# Minibinder changes against an Anabaena AMP-binding enzyme C-terminal domain

The target is an AMP-binding enzyme C-terminal domain-containing protein from an unclassified Anabaena.

Target sequence, possibly a single domain of the protein: MQLDHHSQVLVTSLNQSFAYQEIEVAIRSSLTVDDCVVIERQTEQGKPELVAYIVPSGLFAPEQLLSHLQTILPRELMPTVFVPISTIPLTDAI

Starting minibinder: SSYRRRAIRVYRDLILKLVKVIRPDKYEELRRRVENAKRPSEFTREALNVLSDLSDEEIERKGLNAVKMMGIDEGLAKIILRVIMRLRNQ

A model of the two together, with the target as the first chain:
Amino acid sequence: MQLDHHSQVLVTSLNQSFAYQEIEVAIRSSLTVDDCVVIERQTEQGKPELVAYIVPSGLFAPEQLLSHLQTILPRELMPTVFVPISTIPLTDAI
Amino acid sequence: SSYRRRAIRVYRDLILKLVKVIRPDKYEELRRRVENAKRPSEFTREALNVLSDLSDEEIERKGLNAVKMMGIDEGLAKIILRVIMRLRNQ
Repeated sequence: MQLDHHSQVLVTSLNQSFAYQEIEVAIRSSLTVDDCVVIERQTEQGKPELVAYIVPSGLFAPEQLLSHLQTILPRELMPTVFVPISTIPLTDAI
Repeated sequence: SSYRRRAIRVYRDLILKLVKVIRPDKYEELRRRVENAKRPSEFTREALNVLSDLSDEEIERKGLNAVKMMGIDEGLAKIILRVIMRLRNQ
């Protein structure tokens, strides 16, 4: 039985609740984003990655968002995938 | 629209699956209360109520186990779990 070391290290070393909240606050501090949700998933190769689901304020501008986040987030907290969505699930705005 | 109603049913069913694993003792109560919910806020509020006496750690731990059992819905279930956790802390 092989442990998923990358997933455990990411969750353990970052404190899952604090890390997601810190990333989401940083994303919302961008003027290009109305709301977001960050989750962890495994790639097809089994590696952990952070995915940010973004409600854009206007045009989806992932390069501007990435530039902003690089100035305020540690590299280990940087999402690797940004996905535009129209609404956050569970809101009445759907 | 049919998209909106389908999305609402999908979200409700995923919340119910999460609660069935996290709080099996309150699952039937939740299911009956949200059976006729027409808005996501209605069934989400009821889910928050039945989870209200659990710590964030317990919900996250049991919820992450639950999402692994959801097959193709795992990604959306993780998003729903994260939104629940965010709403608890507002």

All structures and outcomes described here are computed, with each effect judged at a predicted interface rather than measured.

## Round 1: V83W/R86T

V83W/R86T ranks far lower than the starting design, which is the first reference. Both positions lie on binder helix 5. V83 rests against target L90, while R86 forms a salt bridge with target D35 and a hydrogen bond to the backbone of target C36. The variant cannot be placed reliably on the target. Tryptophan may be too bulky, and threonine lacks arginine's reach and charge, but the two effects are not separated.

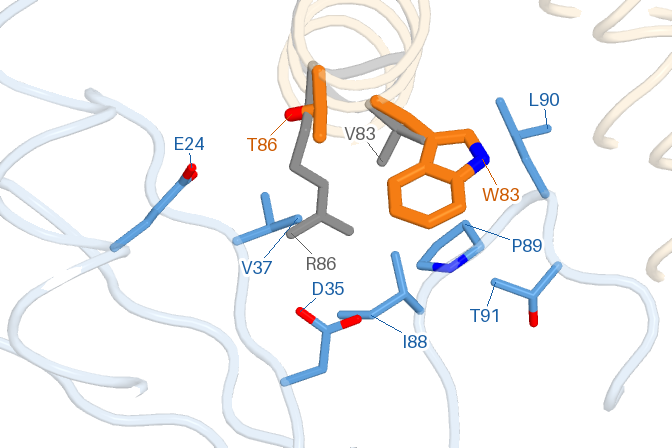
V83W/R86T laid onto the reference pose near target D35, V37 and L90, with old side chains in gray, new ones in orange and target residues in blue. These views use one predicted model apiece and draw its polar contacts as dashes; the description keeps to bonds found in a majority of the models.

## Round 2: R4D/L64N/I79M

R4D/L64N/I79M is predicted to diminish binding. In the reference, binder R4 on helix 1 touches target I94 and hydrogen-bonds to its backbone, and binder I79 on helix 5 sits against target Y53 and P89. Binder L64, on helix 4, makes no consistent contact. The variant's position is uncertain. Flexible methionine may fit less snugly than isoleucine, aspartate may not reach target I94, or asparagine may unsettle the binder's fold.

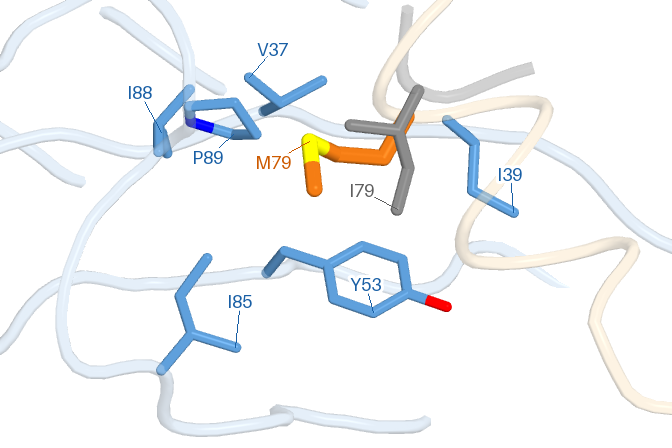
I79M near target V37, Y53 and P89.

## Round 3: K78E

On its own, K78E is predicted to be severely damaging. The lysine, on binder helix 5, lies along target I39 and donates a hydrogen bond to the backbone of target E40. With glutamate, no dependable binding arrangement emerges. A carboxylate cannot donate that bond and may be repelled by target E40, a plausible reason for the loss.

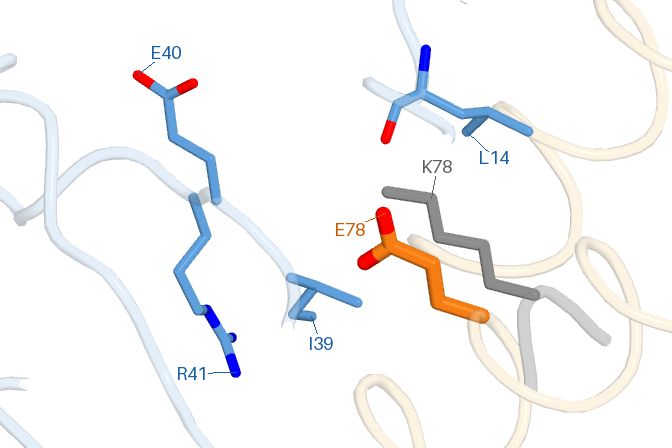
K78E beside target I39, E40 and R41.

## Round 4: R23A/L76Y

R23A/L76Y ranks much lower than the reference. Binder R23 is in a loop with no regular target contact, and L76 on helix 5 only grazes target P89. The variant has no well-defined docking position, so the contacts explain little. One possibility is that tyrosine's ring does not fit at this edge of the interface.

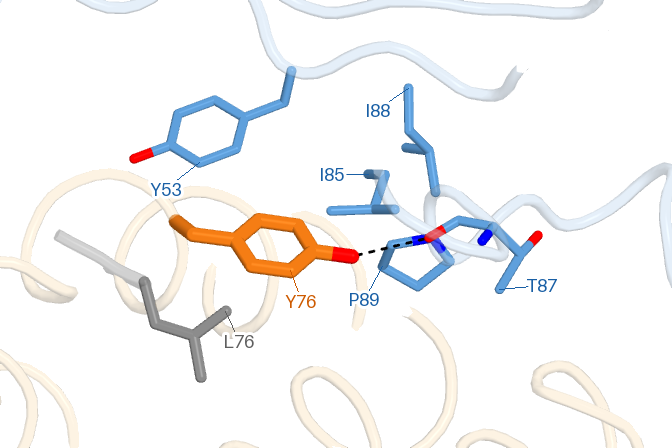
L76Y near target Y53, I88 and P89.

## Round 5: S41H/K78Y/V83F

Together, S41H/K78Y/V83F are predicted to diminish binding greatly. Binder S41, on helix 3, hydrogen-bonds to target D92 through both backbone and side chain. Binder K78 and V83 meet target I39 and L90, respectively. With rings at all three positions, the complex is no longer predicted with confidence. Crowding and lost hydrogen bonds are both plausible, and no single change can be blamed.

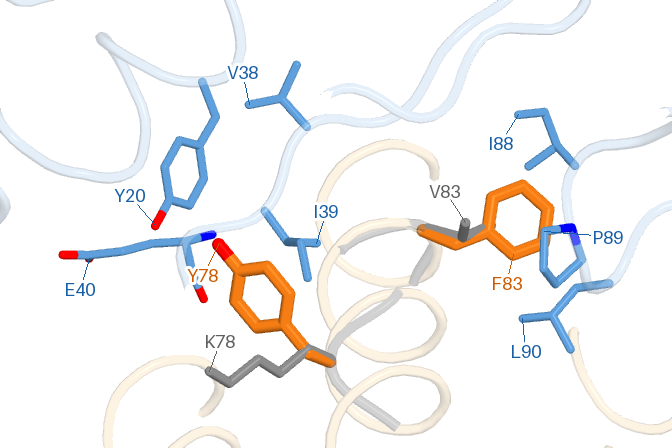
V83F and K78Y overlaid on the reference pose, with target I39, E40, P89 and L90.

## Round 6: L64V/K78E/I80A

The L64V/K78E/I80A variant ranks far lower. It finds no reliable placement, as with K78E alone, so that charge reversal could account for the result. Shortening binder I80 on helix 5 probably also gives up its hydrophobic contact with target L90, but any added cost from this or from L64V cannot be distinguished.

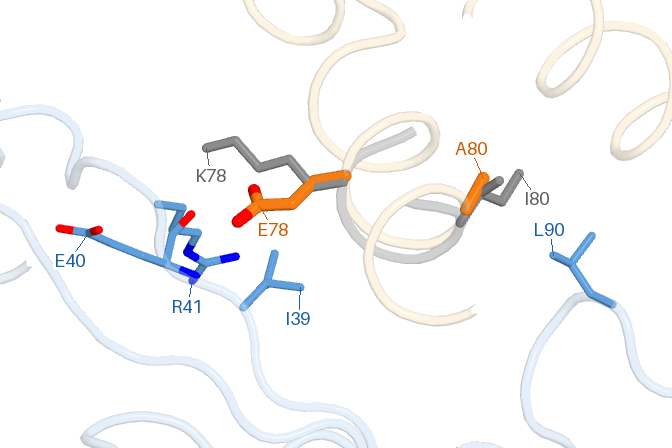
K78E and I80A on the reference pose, with target I39, E40, R41 and L90.

## Round 7: R86Y

R86Y is predicted to be highly damaging. Binder R86 lies close to the like charge of target R28, and a neutral residue should relieve that repulsion. However, tyrosine cannot form the salt bridge to target D35 and may miss the backbone of target C36. The variant's binding mode is unresolved, which suggests that the arginine's polar bonds outweigh its unfavorable neighbor.

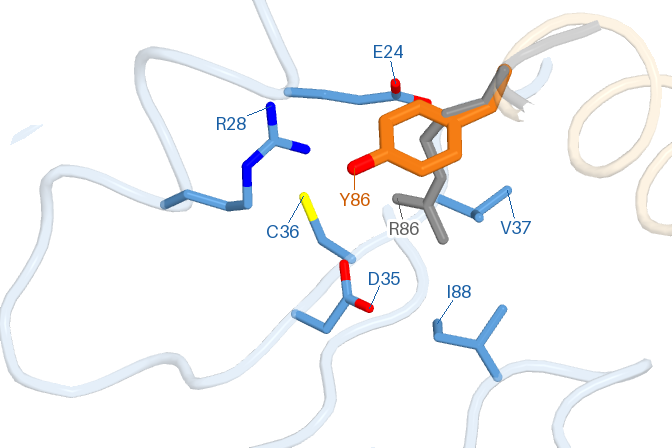
R86Y laid onto the reference pose among target E24, R28, D35 and C36.

## Round 8: V83E/R86E

With V83E/R86E, the design ranks much lower. No trustworthy complex is predicted. Binder E83 would put a charge against hydrophobic target L90, and binder E86 would face acidic target D35 and E24. Either could be costly, and any attraction to target R28 appears insufficient to compensate.

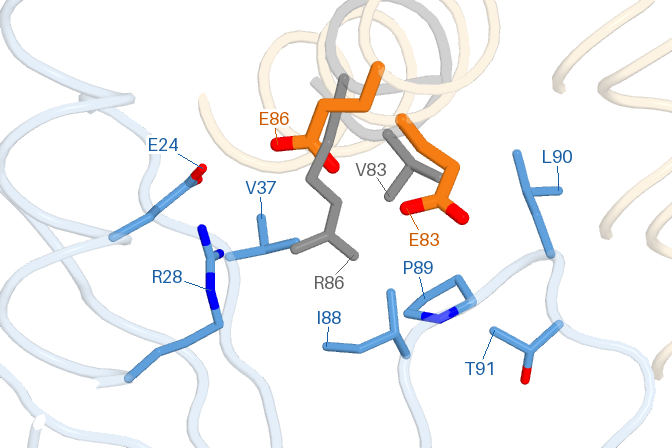
V83E/R86E on the reference pose, near target E24, R28 and L90.

## Round 9: G75D

G75D is predicted to boost binding greatly. Glycine at this position on binder helix 5 only brushes target I39. Aspartate lies against target I39 and Y53, forms a salt bridge with target R41 and hydrogen-bonds to that same tyrosine. Elsewhere, binder F43 comes into contact with target L90.

The short acidic side chain seems to fill unused space while meeting a complementary charge and a hydrogen-bond donor. G75D is carried forward in the new reference.

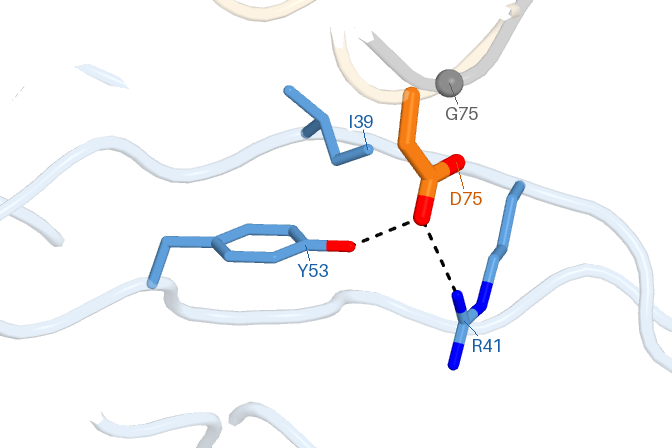
G75D with target I39, R41 and Y53.

## Round 10: F43Y/L76G

F43Y/L76G ranks far lower than the new reference. Before the changes, binder F43 on helix 3 touches target L90, and binder L76 rests on target P89. Afterward, the binder's placement is uncertain. Glycine removes a hydrophobic side chain and tends to destabilize helices, while tyrosine adds a hydroxyl near a nonpolar contact. Either or both may be responsible.

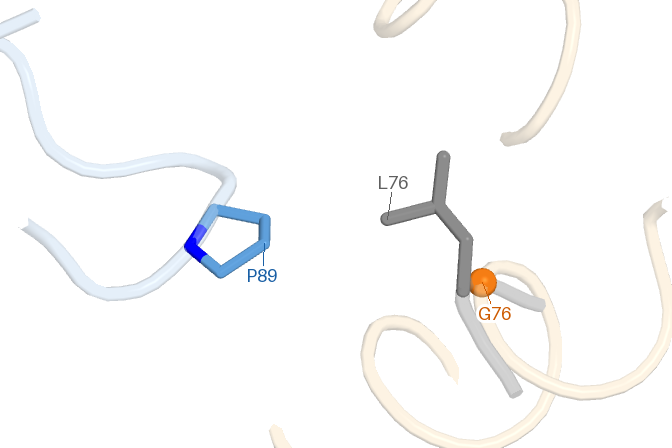
L76G overlaid on the reference pose beside target P89.

## Round 11: Y11E/P40Q

The pair Y11E/P40Q is predicted to diminish binding sharply. Both original residues hold the same target loop: binder Y11 on helix 1 meets target P89, L90 and I94, and binder P40 on helix 3 meets target L90, T91, D92 and I94. The variant does not dock convincingly. Exchanging rings for flexible polar chains probably removes much of the surface that cradles this loop.

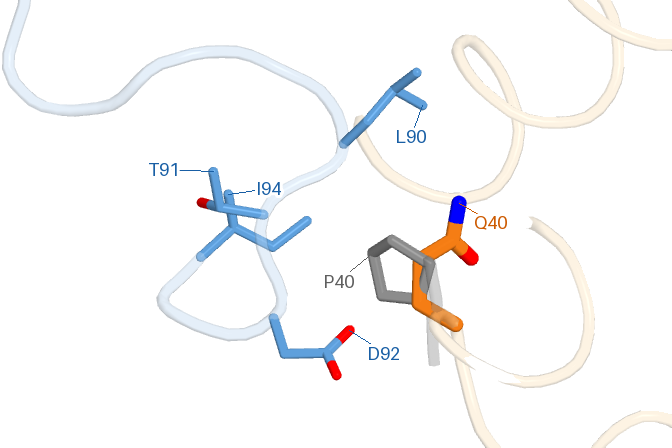
P40Q on the reference pose, with target L90, T91, D92 and I94.

## Round 12: R23A/E35S

R23A/E35S is predicted to be advantageous, and both changes join G75D in the reference. Neither binder position, 23 in a loop or 35 on helix 2, contacts the target consistently before or after. Elsewhere, binder I84 gains contact with target L90 as binder F43 loses it, and binder R86 loses a salt bridge that the previous reference makes with target E24.

These shifts do not clearly explain the gain, which may be indirect. Since R23A is compatible with an improvement here, L76Y becomes the likelier cause of the loss in round 4.

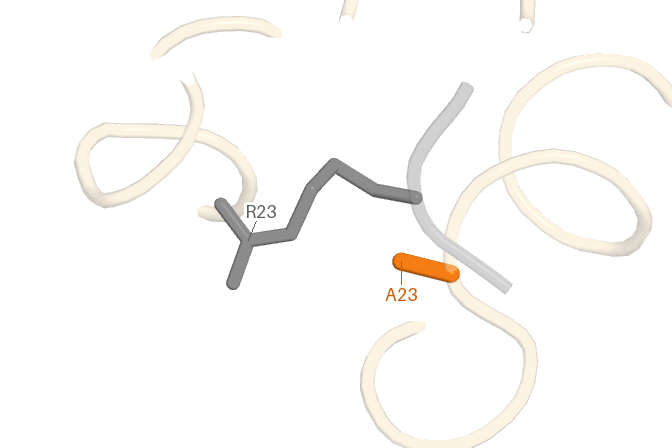
R23A, with no target residue close enough to be drawn.

## Round 13: V83Q

V83Q alone ranks far lower. Binder V83 contacts target L90 and T91 in the reference, whereas glutamine lies against target I88 instead. Binder I84 also loses target L90, and binder R4 loses its hydrogen bond to the backbone of target I94. A new salt bridge between binder R39 and target D92 does not make up the difference. Position 83 appears to suit a compact nonpolar side chain, consistent with the earlier variants carrying tryptophan, phenylalanine or glutamate there.

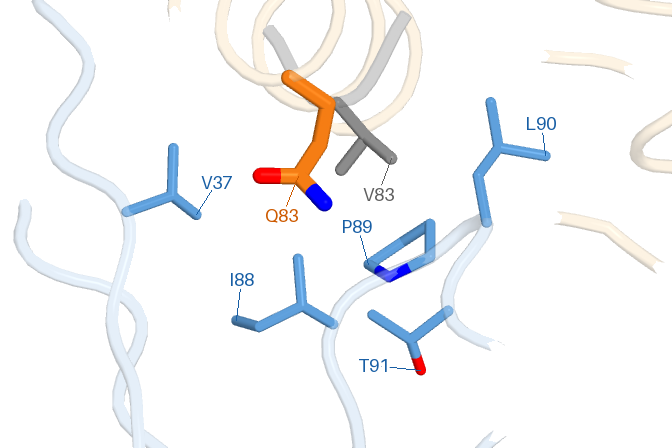
V83Q near target I88, L90 and T91.

## Round 14: Y3E/F43L/T44A

Y3E/F43L/T44A ranks higher, and all three changes pass into the reference. On binder helix 3, F43 has no regular target contact and T44 only skims target L90, but L43 and A44 both settle against that leucine. Binder position 3, on helix 1, has no consistent contact either way.

Binder R39 gains a salt bridge with target D92, and binder E60 a hydrogen bond with target S17. Meanwhile, target I94 loses its hydrogen bond from binder R4 and its contacts with binder I8 and Y11. A closer nonpolar fit around target L90 may outweigh those losses, although no change is tested alone.

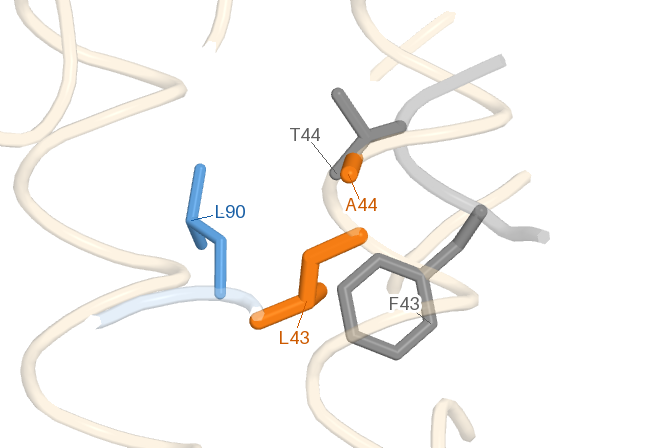
F43L and T44A beside target L90.

## Round 15: P40S/M69D/V83Q

P40S/M69D/V83Q is predicted to be damaging. Binder S40 keeps proline's contact with target L90 and hydrogen-bonds to target D92, but loses target T91. Binder Q83 now touches target I88 and L90 and hydrogen-bonds to target T91 and the P89 backbone. Binder R86 gains contact with target V37, while position 69 on helix 4 has no regular target partner before or after.

Against these additions, target D92 loses its contact and salt bridge with binder R39, along with its bond to the backbone of binder S41. New hydrogen bonds may bring little when they displace existing ones and take polar groups out of water.

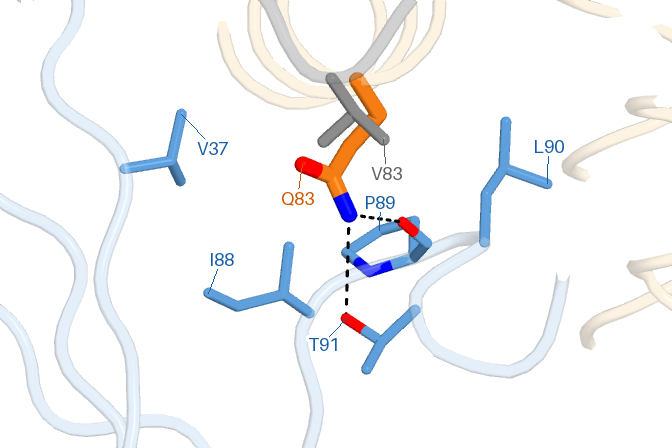
V83Q with target I88, P89, L90 and T91.

## Round 16: D75I/I79W

D75I/I79W is predicted to diminish binding severely. Isoleucine cannot reproduce the salt bridge from binder D75 to target R41 or its hydrogen bond to target Y53. Tryptophan may overfill the space that binder I79 occupies against target V37, Y53 and P89. The variant cannot be positioned with confidence, so both explanations are inferred from the reference.

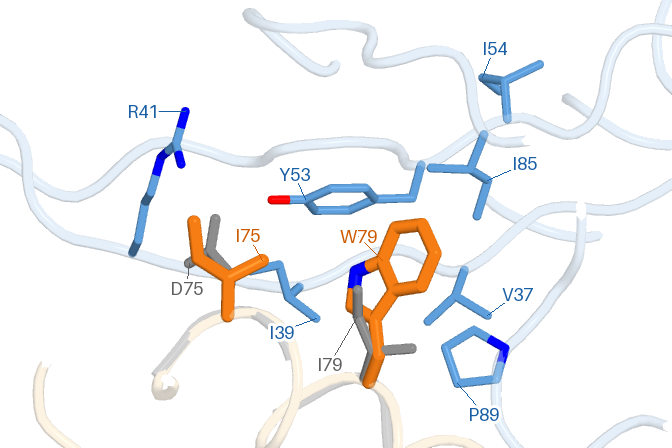
D75I/I79W laid onto the reference pose near target V37, R41, Y53 and P89.

## Final design: R23A/E35S/G75D with Y3E/F43L/T44A

The best design is the reference from round 14, which ranks far higher than the start and has a confidently predicted interface.

Final sequence: SSERRRAIRVYRDLILKLVKVIAPDKYEELRRRVSNAKRPSELAREALNVLSDLSDEEIERKGLNAVKMMGIDEDLAKIILRVIMRLRNQ

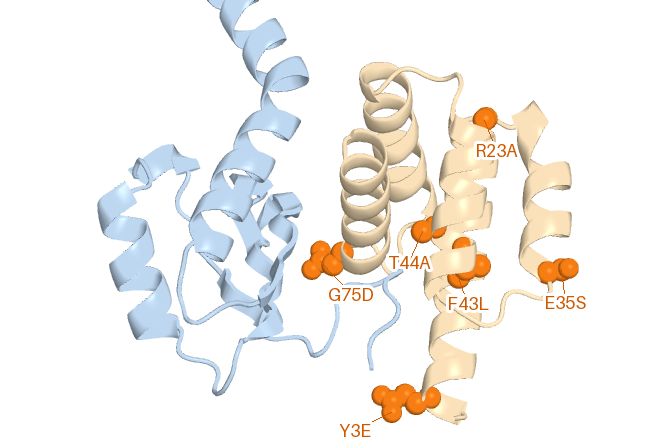
The whole final complex, with the target in pale blue, the binder in pale orange and side chains that differ from the start as orange spheres.

## What this target wants from a binder

The predictions favor a close nonpolar fit around target P89 and L90. Binder Y11, I15, P40, L43, A44, I80 and V83 surround the leucine, while binder L76 and I79 cover the proline, with I79 also reaching target V37 and Y53. Further along the loop, target D92 pairs with binder R39 and S41. Contact with target I94 appears more dispensable.

Along helix 5, they favor charged side chains matched to the target's strands and neighboring helix. The clearest single gain is aspartate at binder position 75, facing target R41 and Y53. Binder K78 bonds to the backbone of target E40. Binder R82 and R86 form salt bridges with target E24, R86 also pairs with target D35, and both arginines hydrogen-bond to the target backbone.

The single changes argue against glutamate at binder position 78, glutamine at 83 and tyrosine at 86. With less certainty, the combined changes argue against aromatic bulk at 76, 79 or 83, polar replacements at 11 or 40, and loss of the acid at 75.